Client: The target is an endonuclease from the Terrabacteria group: MTQLKEGDFFLPYNKNLVERAREMRKNPTPAEGKLWNLLKGTRPFGRDGIRVWRQRPIDHFIVDFYIPQLNLVIEVDGDSHFSPDGQAYDQERSRIIEGYDLTVVRFTNHEVLHNLDEVWERICEFLPF

The starting minibinder is: QYSIDVPNFEWADFELALFIVGMENPGDKPIGEMIDKLDDDEELLKKLEGELIKEIEEKGFKTSKEVREALMRILREEYKKQNQ

Predicted complex (target, then binder):
């Protein structure tokens, strides 16, 4: 794993996930694609030095969207997973991500596809202005 | 002090270098736009990765900083080509 530099925005980076993350960026779900188009434009916050990354390896996970300057991870949840393995994975994922002092905000596919203005408003609550 | 593996530089290290360069230059339009374009243009991604690897080998880069500085130059040069 890549180590973080002192005073660094970067988190542990697992190189073994890079190829998979790239494939996910090439093949977004409709909701992921829609949210990315909203967030990537002029980088939603203009020239404020806030940059959004998508399908980003953090630790041993790939998160849907990562905004380092806001300490924010955004997840777009598709079909719920209620299998024991899926639930254990989600719990461990949340514990690890939040352990890096990151906030996780979750939206459903439906919210992104049909209530994008509300999604945008919730994301903007994390802006420092 | 980023951990780019310069002696064994490969595609995974190129992705990491792009991330670090993007984070070091968050308001930089040429850098940001080129990084975004590379998400959608695999031919260009492979081309620029190849250029960086070639430069690392030819100039004997040994540090992450040397690699990142070369990457920034490559991205800015490609941005100029794309916008002329």
């Amino acid at each position: 794993m890549t180590q973080l530099k002192e005073g660094d925005f970067f988190l542990p980076y697992n190189k073994n996930l890079v190829e998979r993350a790239r494939e996910m960026r090439k093949n977004p779900t409709p909701a992921e694609g829609k949210l990315w188009n909203l967030l990537k434009g002029t980088r939603p916050f203009g020239r404020d030095g806030i940059r959004v990354w998508r399908q980003r390896p953090i630790d041993h996970f790939i998160v849907d969207f990562y905004i380092p300057q806001l300490n924010l991870v955004i997840e777009v949840d598709g079909d719920s997973h209620f299998s024991p393995d899926g639930q254990a994975y989600d719990q461990e994922r949340s514990r690890i991500i939040e352990g890096y002092d990151l906030t996780v905000v979750r939206f459903t596919n439906h919210e992104v596809l049909h209530n994008l203005d509300e999604v945008w408003e919730r994301i903007c609550e994390f802006l420092p202005f | 002090q980023y951990s780019i593996d310069v002696p064994n530089f490969e595609w995974a290290d190129f992705e990491l270098a792009l991330f670090i360069v993007g984070m070091e230059n968050p308001g930089d339009k040429p850098i940001g736009e080129m990084i975004d374009k590379l998400d959608d243009d695999e031919e260009l991604l492979k081309k620029l990765e190849g250029e960086l690897i070639k430069e690392i080998e030819e100039k004997g880069f040994k540090t992450s900083k040397e690699v990142r500085e070369a990457l920034m130059r490559i991205l800015r040069e490609e941005y100029k080509k794309q916008n002329q």

Consultant: All structures and binding effects here are a prediction model's presumably reasonable guesses, not measurements.

Client: The first round combines E15N, M23L and E42Y. The binder's Glu15 and Glu42 form salt bridges with target Arg25 and Lys26, while its Met23 rests against target Phe9, Phe10, Trp53 and Pro68.

Consultant: Predicted binding is far worse, and no reliable pose emerges. Removing two salt bridges may contribute, but the mutations' effects cannot be separated.

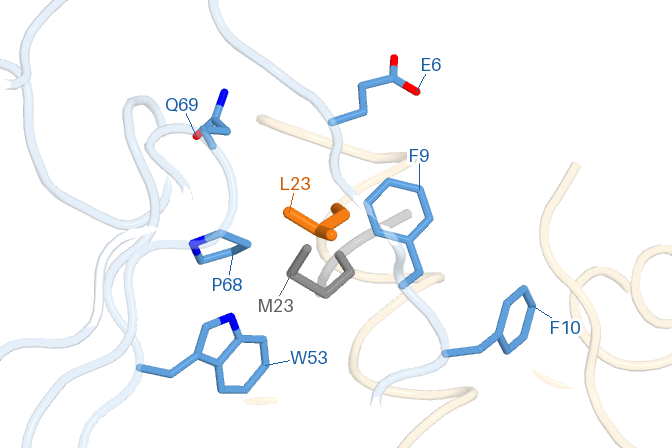
M23L near target Phe9, Phe10 and Trp53, with the old side chain gray, the new one orange and target residues blue. Throughout, dashed lines are the polar contacts of just the one model drawn; some don't hold up in repeat predictions, and the text doesn't count them.

Client: What about F19S, D39Q and L45Q? Phe19 touches target Phe10, Trp53 and Arg56, Asp39 pairs with target Arg22, Arg25 and Arg54, and Leu45 leans on that Arg22.

Consultant: Predicted binding holds level. In a shifted pose, Ser19 hydrogen-bonds to target Arg56, Gln39 engages the target's backbone, and Gln45 has no steady partner. Gains and losses could be cancelling.

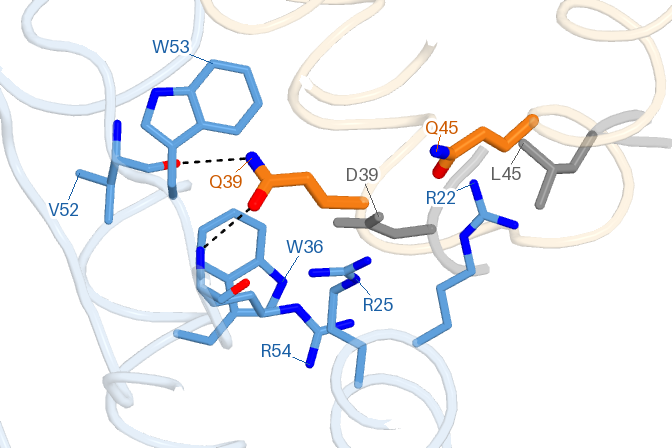
D39Q and L45Q with target Arg22, Trp53 and Arg54.

Client: And D5Q, where loop residue Asp5 grazes target Lys15?

Consultant: It is predicted to bind about equally. The pose moves and Gln5 makes no lasting contact, suggesting a peripheral position.

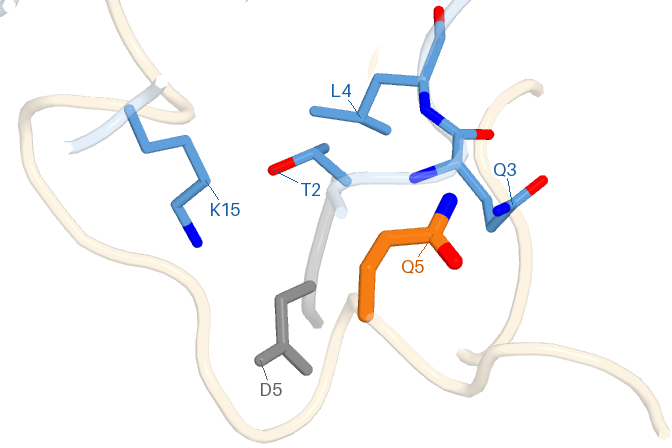
D5Q near target Lys15.

Client: Next come W11S, L16Q and M23R in helix 1. Trp11 covers target Val18, Glu19 and Arg22, Leu16 meets target Tyr13, and Met23 sits on the target's aromatic patch around Trp53.

Consultant: Expected binding is again similar, so the start stays. Ser11 hardly reaches the target, Gln16 hydrogen-bonds to target Arg56, and Arg23 retains only target Pro68.

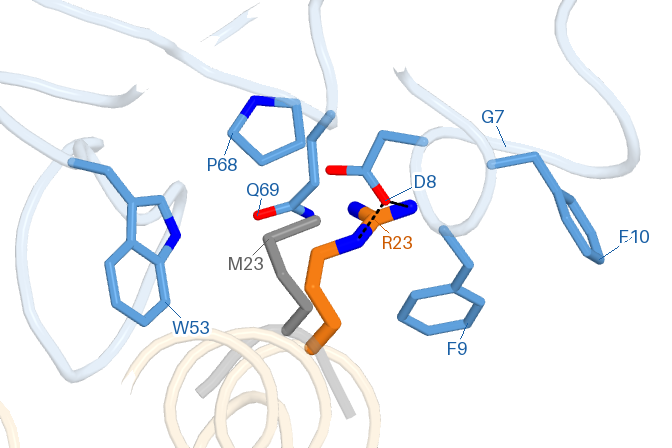
M23R with target Phe10, Trp53 and Pro68.

Client: What if W11A alone removes that ring from target Val18, Glu19 and Arg22?

Consultant: This is predicted to bind far better and becomes the best design so far. Ala11 only skims those residues, but binder Glu15 now lies against target Arg22, and binder Phe19 reaches target Phe9 and Pro68. The bulky tryptophan probably hinders the helix from settling; serine's similar relief may be masked by its companion mutations.

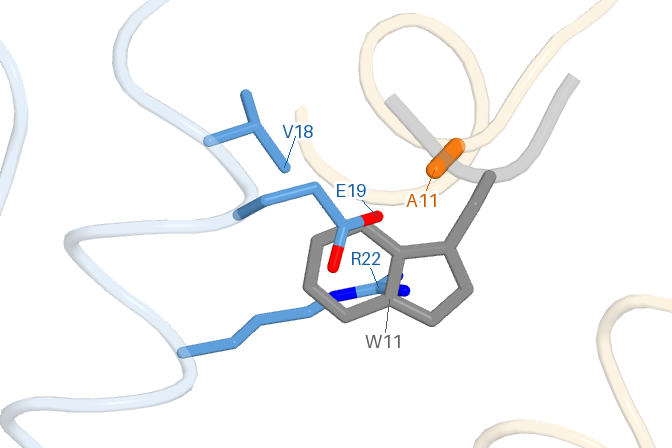
W11A facing target Val18, Glu19 and Arg22.

Client: How does Y2P fare? Loop residue Tyr2 currently touches target Pro12.

Consultant: The prediction hardly moves, and tyrosine stays. Pro2 meets target Phe10 instead, perhaps an even trade of nonpolar contacts.

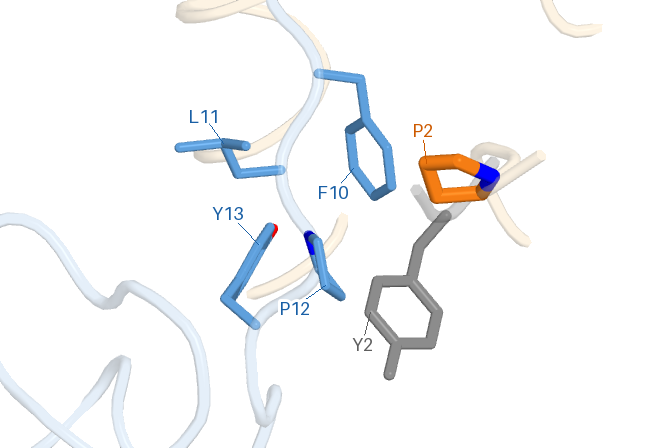
Y2P near target Phe10 and Pro12.

Client: Then A12Y, N25S and S64E? Ala12 touches target Lys15 and Val18, and its backbone bonds to target Tyr13. Asn25 has no steady partner, and Ser64 brushes target Glu6.

Consultant: Together they are predicted to bind better, and all carry forward. Tyr12 spreads across target Tyr13, Lys15 and Val18, while Ser25 and Glu64 make no stable contact. The ring plausibly helps, though this round does not isolate it.

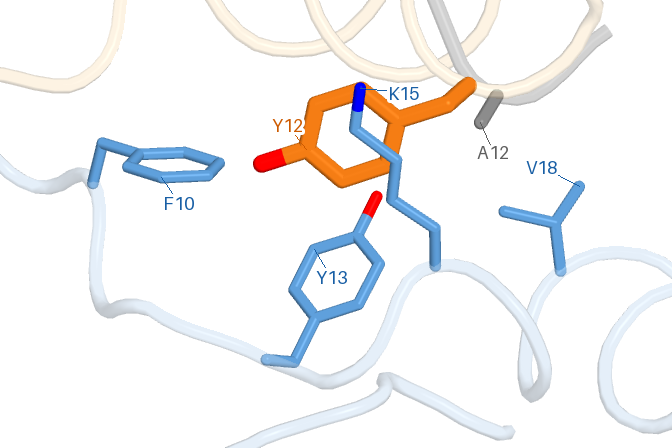
A12Y with target Tyr13, Lys15 and Val18.

Client: E64S reverses one of those, in helix 4, where Glu64 has no target partner.

Consultant: No real change is predicted, so Glu64 remains. Ser64 hydrogen-bonds to target Glu6, apparently adding little.

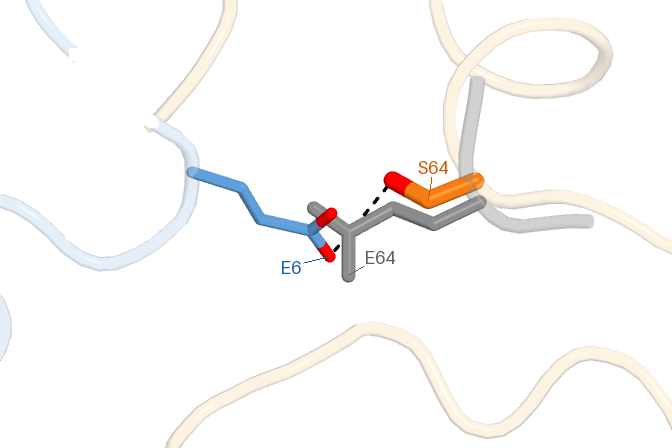
E64S beside target Glu6.

Client: What about D36E in helix 2? Asp36 touches target Trp36 and forms a salt bridge with target Arg51.

Consultant: Worse binding is predicted. Glu36 pairs with target Lys40 and Arg47 instead, so the extra carbon seems to carry the charge away from a more useful partner.

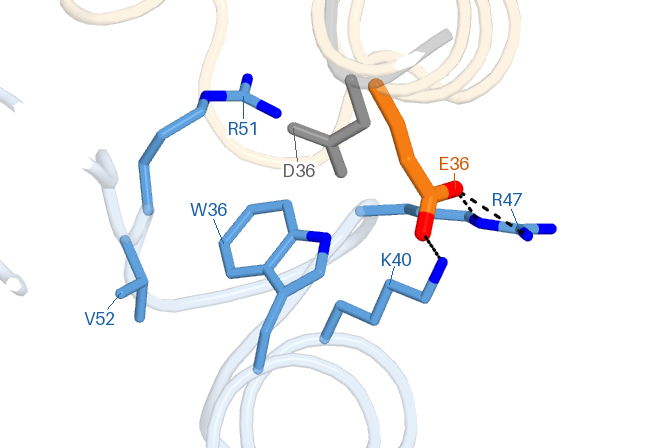
D36E among target Lys40, Arg47 and Arg51.

Client: And D36I, replacing that same partner of target Arg51?

Consultant: It is predicted to bind far worse. There is no dependable pose to inspect, but isoleucine cannot form the salt bridge this design appears to need.

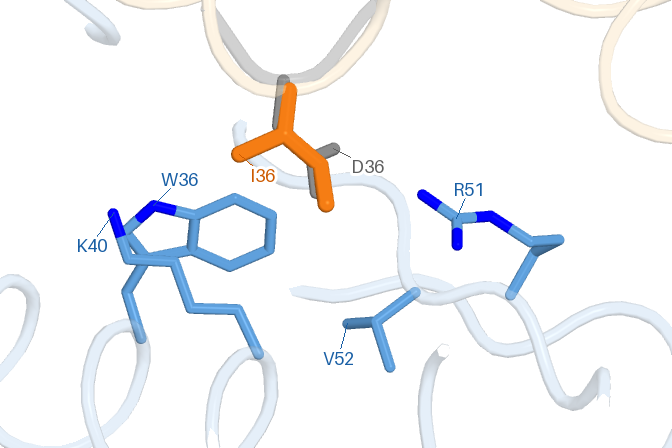
D36I overlaid on the earlier design's pose, near target Trp36 and Arg51.

Client: G22W adds a side chain where Gly22 just reaches target Arg51 and Trp53. What happens?

Consultant: Modelled binding gets far worse. Trp22 contacts both, plus target Pro68 and Gln69, but the binder shifts and its Tyr12 leaves target Tyr13. There is probably too little room for the ring.

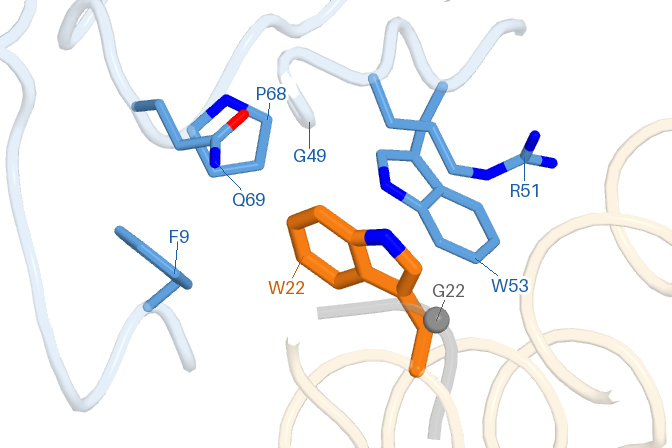
G22W with target Arg51, Trp53 and Pro68.

Client: And F19W? Phe19 nestles among target Phe9, Phe10, Trp53, Arg56, Tyr66 and Pro68.

Consultant: That too is predicted to bind far worse. Trp19 keeps the same neighbors, so the contacts do not explain the drop; the larger ring may fit awkwardly.

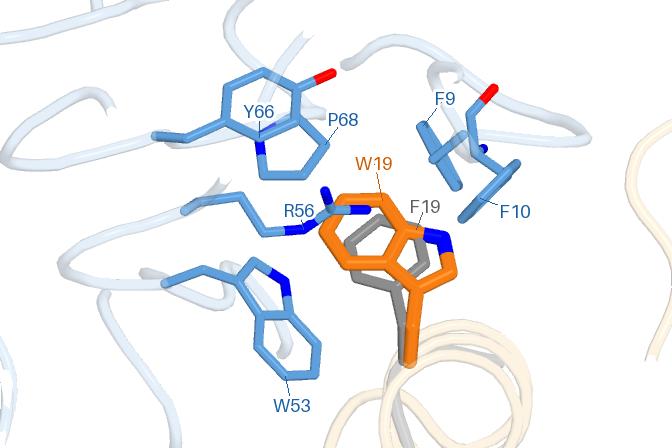
F19W among target Phe9, Phe10, Trp53 and Tyr66.

Client: What does Y12K do, given Tyr12's contacts with target Tyr13, Lys15 and Val18?

Consultant: It makes predicted binding far worse. Lys12 hydrogen-bonds to target Asn16 but loses target Tyr13, and its charge may be unwelcome beside target Lys15.

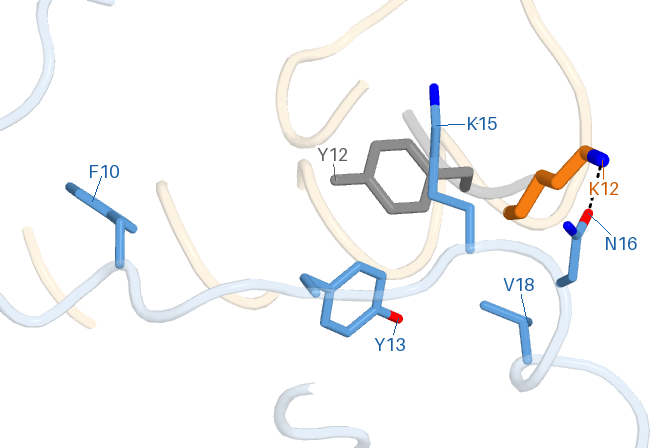
Y12K near target Tyr13, Lys15 and Asn16.

Client: And exchanging that same ring through Y12M?

Consultant: The variant is predicted to bind worse. The pose changes, leaving Met12 without steady contact, so hydrophobicity alone seems not to replace the ring.

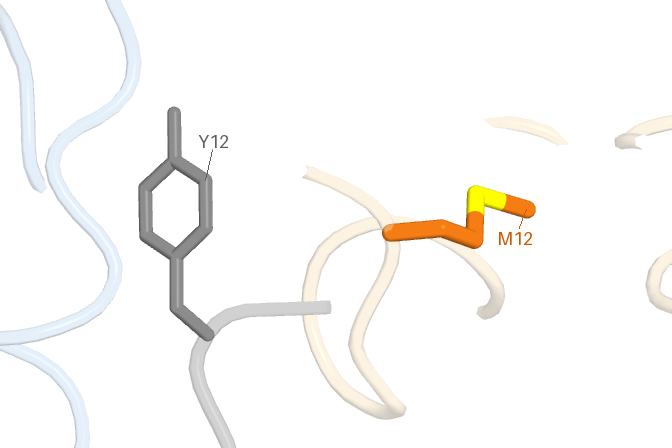
Y12M, with the old binder overlaid on the new pose.

Client: Next is L16R. Leu16 now lies against target Phe10.

Consultant: Expected binding is much the same, and leucine stays. Arg16 preserves the contact, presumably through its hydrocarbon stem.

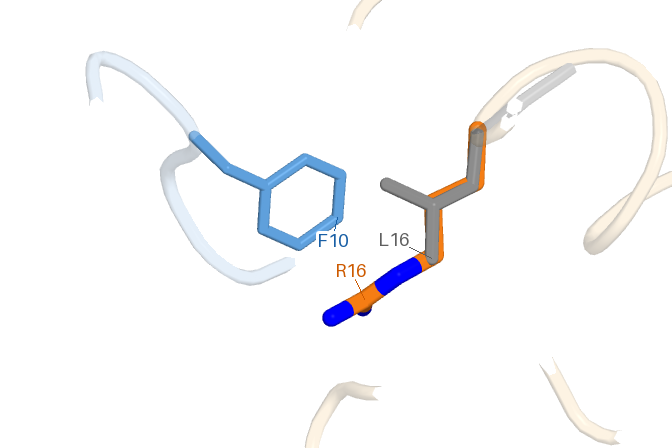
L16R beside target Phe10.

Client: What about L18Y, where Leu18 only grazes target Trp53?

Consultant: Predicted binding worsens. Tyr18 does settle against that tryptophan, but the pose shifts and binder Tyr12 loses target Tyr13 and Lys15, likely a poor exchange.

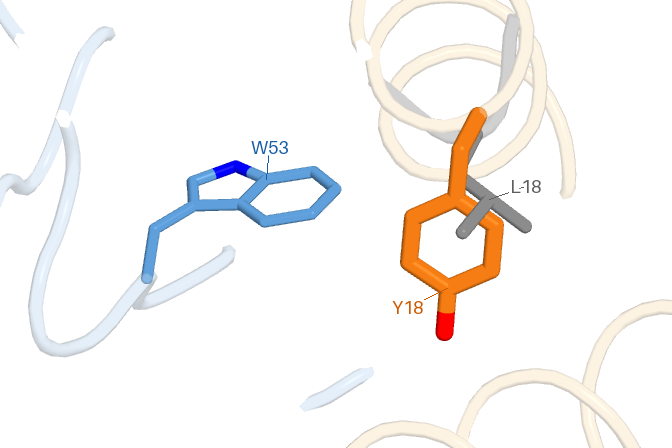
L18Y beside target Trp53.

Client: How about D39Q by itself? Asp39 currently touches target Arg25 and pairs with target Arg54.

Consultant: It is predicted to bind better, giving a new best design so far. Gln39 lies against target Trp36 and Trp53 and hydrogen-bonds to the backbone of target Val52 and Arg54. An amide both donates and accepts hydrogen bonds, which probably suits this strand. Target Arg51 also trades its salt bridge with binder Asp36 for the backbone of binder Gly22 and Ser25.

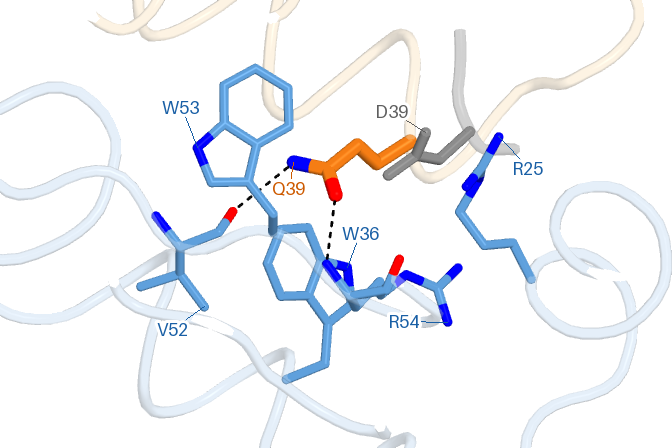
D39Q with target Trp36, Val52, Trp53 and Arg54.

Client: And D36I on this design, where Asp36 touches only target Trp36?

Consultant: This time predicted binding is about unchanged, and aspartate stays. Ile36 meets target Lys40, Gly46 and Arg47. With target Arg51 held elsewhere, there is no salt bridge to lose, which likely explains the tolerance.

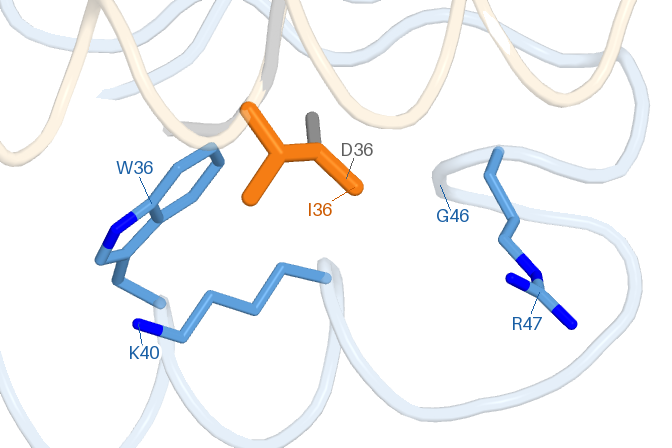
D36I near target Lys40, Gly46 and Arg47.

Client: Which design is best overall?

Consultant: The one carrying W11A, A12Y, N25S, D39Q and S64E, predicted to bind far better than the start: QYSIDVPNFEAYDFELALFIVGMESPGDKPIGEMIDKLQDDEELLKKLEGELIKEIEEKGFKTEKEVREALMRILREEYKKQNQ

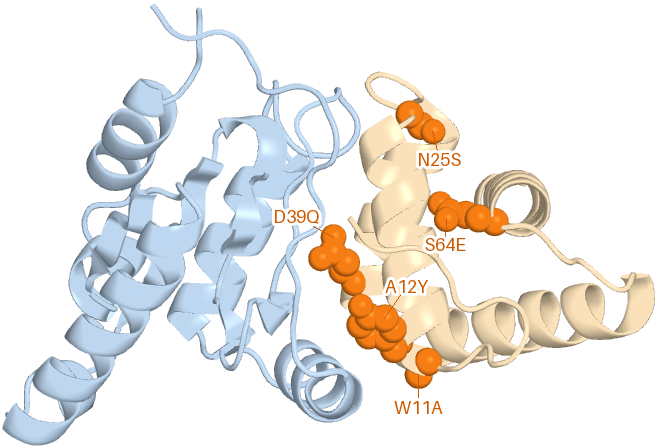
The final complex, with the target pale blue, the binder pale orange and side chains differing from the start as orange spheres.

Client: So what does this target want from a binder?

Consultant: On helix 1, the predictions favor a small residue at 11, tyrosine at 12 against target Tyr13, Lys15 and Val18, and Phe19 on the aromatic patch, with Met23 alongside. On helix 2, they favor Gln39 bonding to the target's strand. Binder Glu15, Glu33, Asp40, Glu42 and Glu49 pair with the target's arginines and lysines, though none is tested alone. Binder positions 2, 5, 16 and 64 look tolerant.

The predictions disfavor extra bulk at binder positions 18, 19 and 22, and lysine or methionine at 12. They also favor keeping binder Asp36 for as long as it pairs with target Arg51.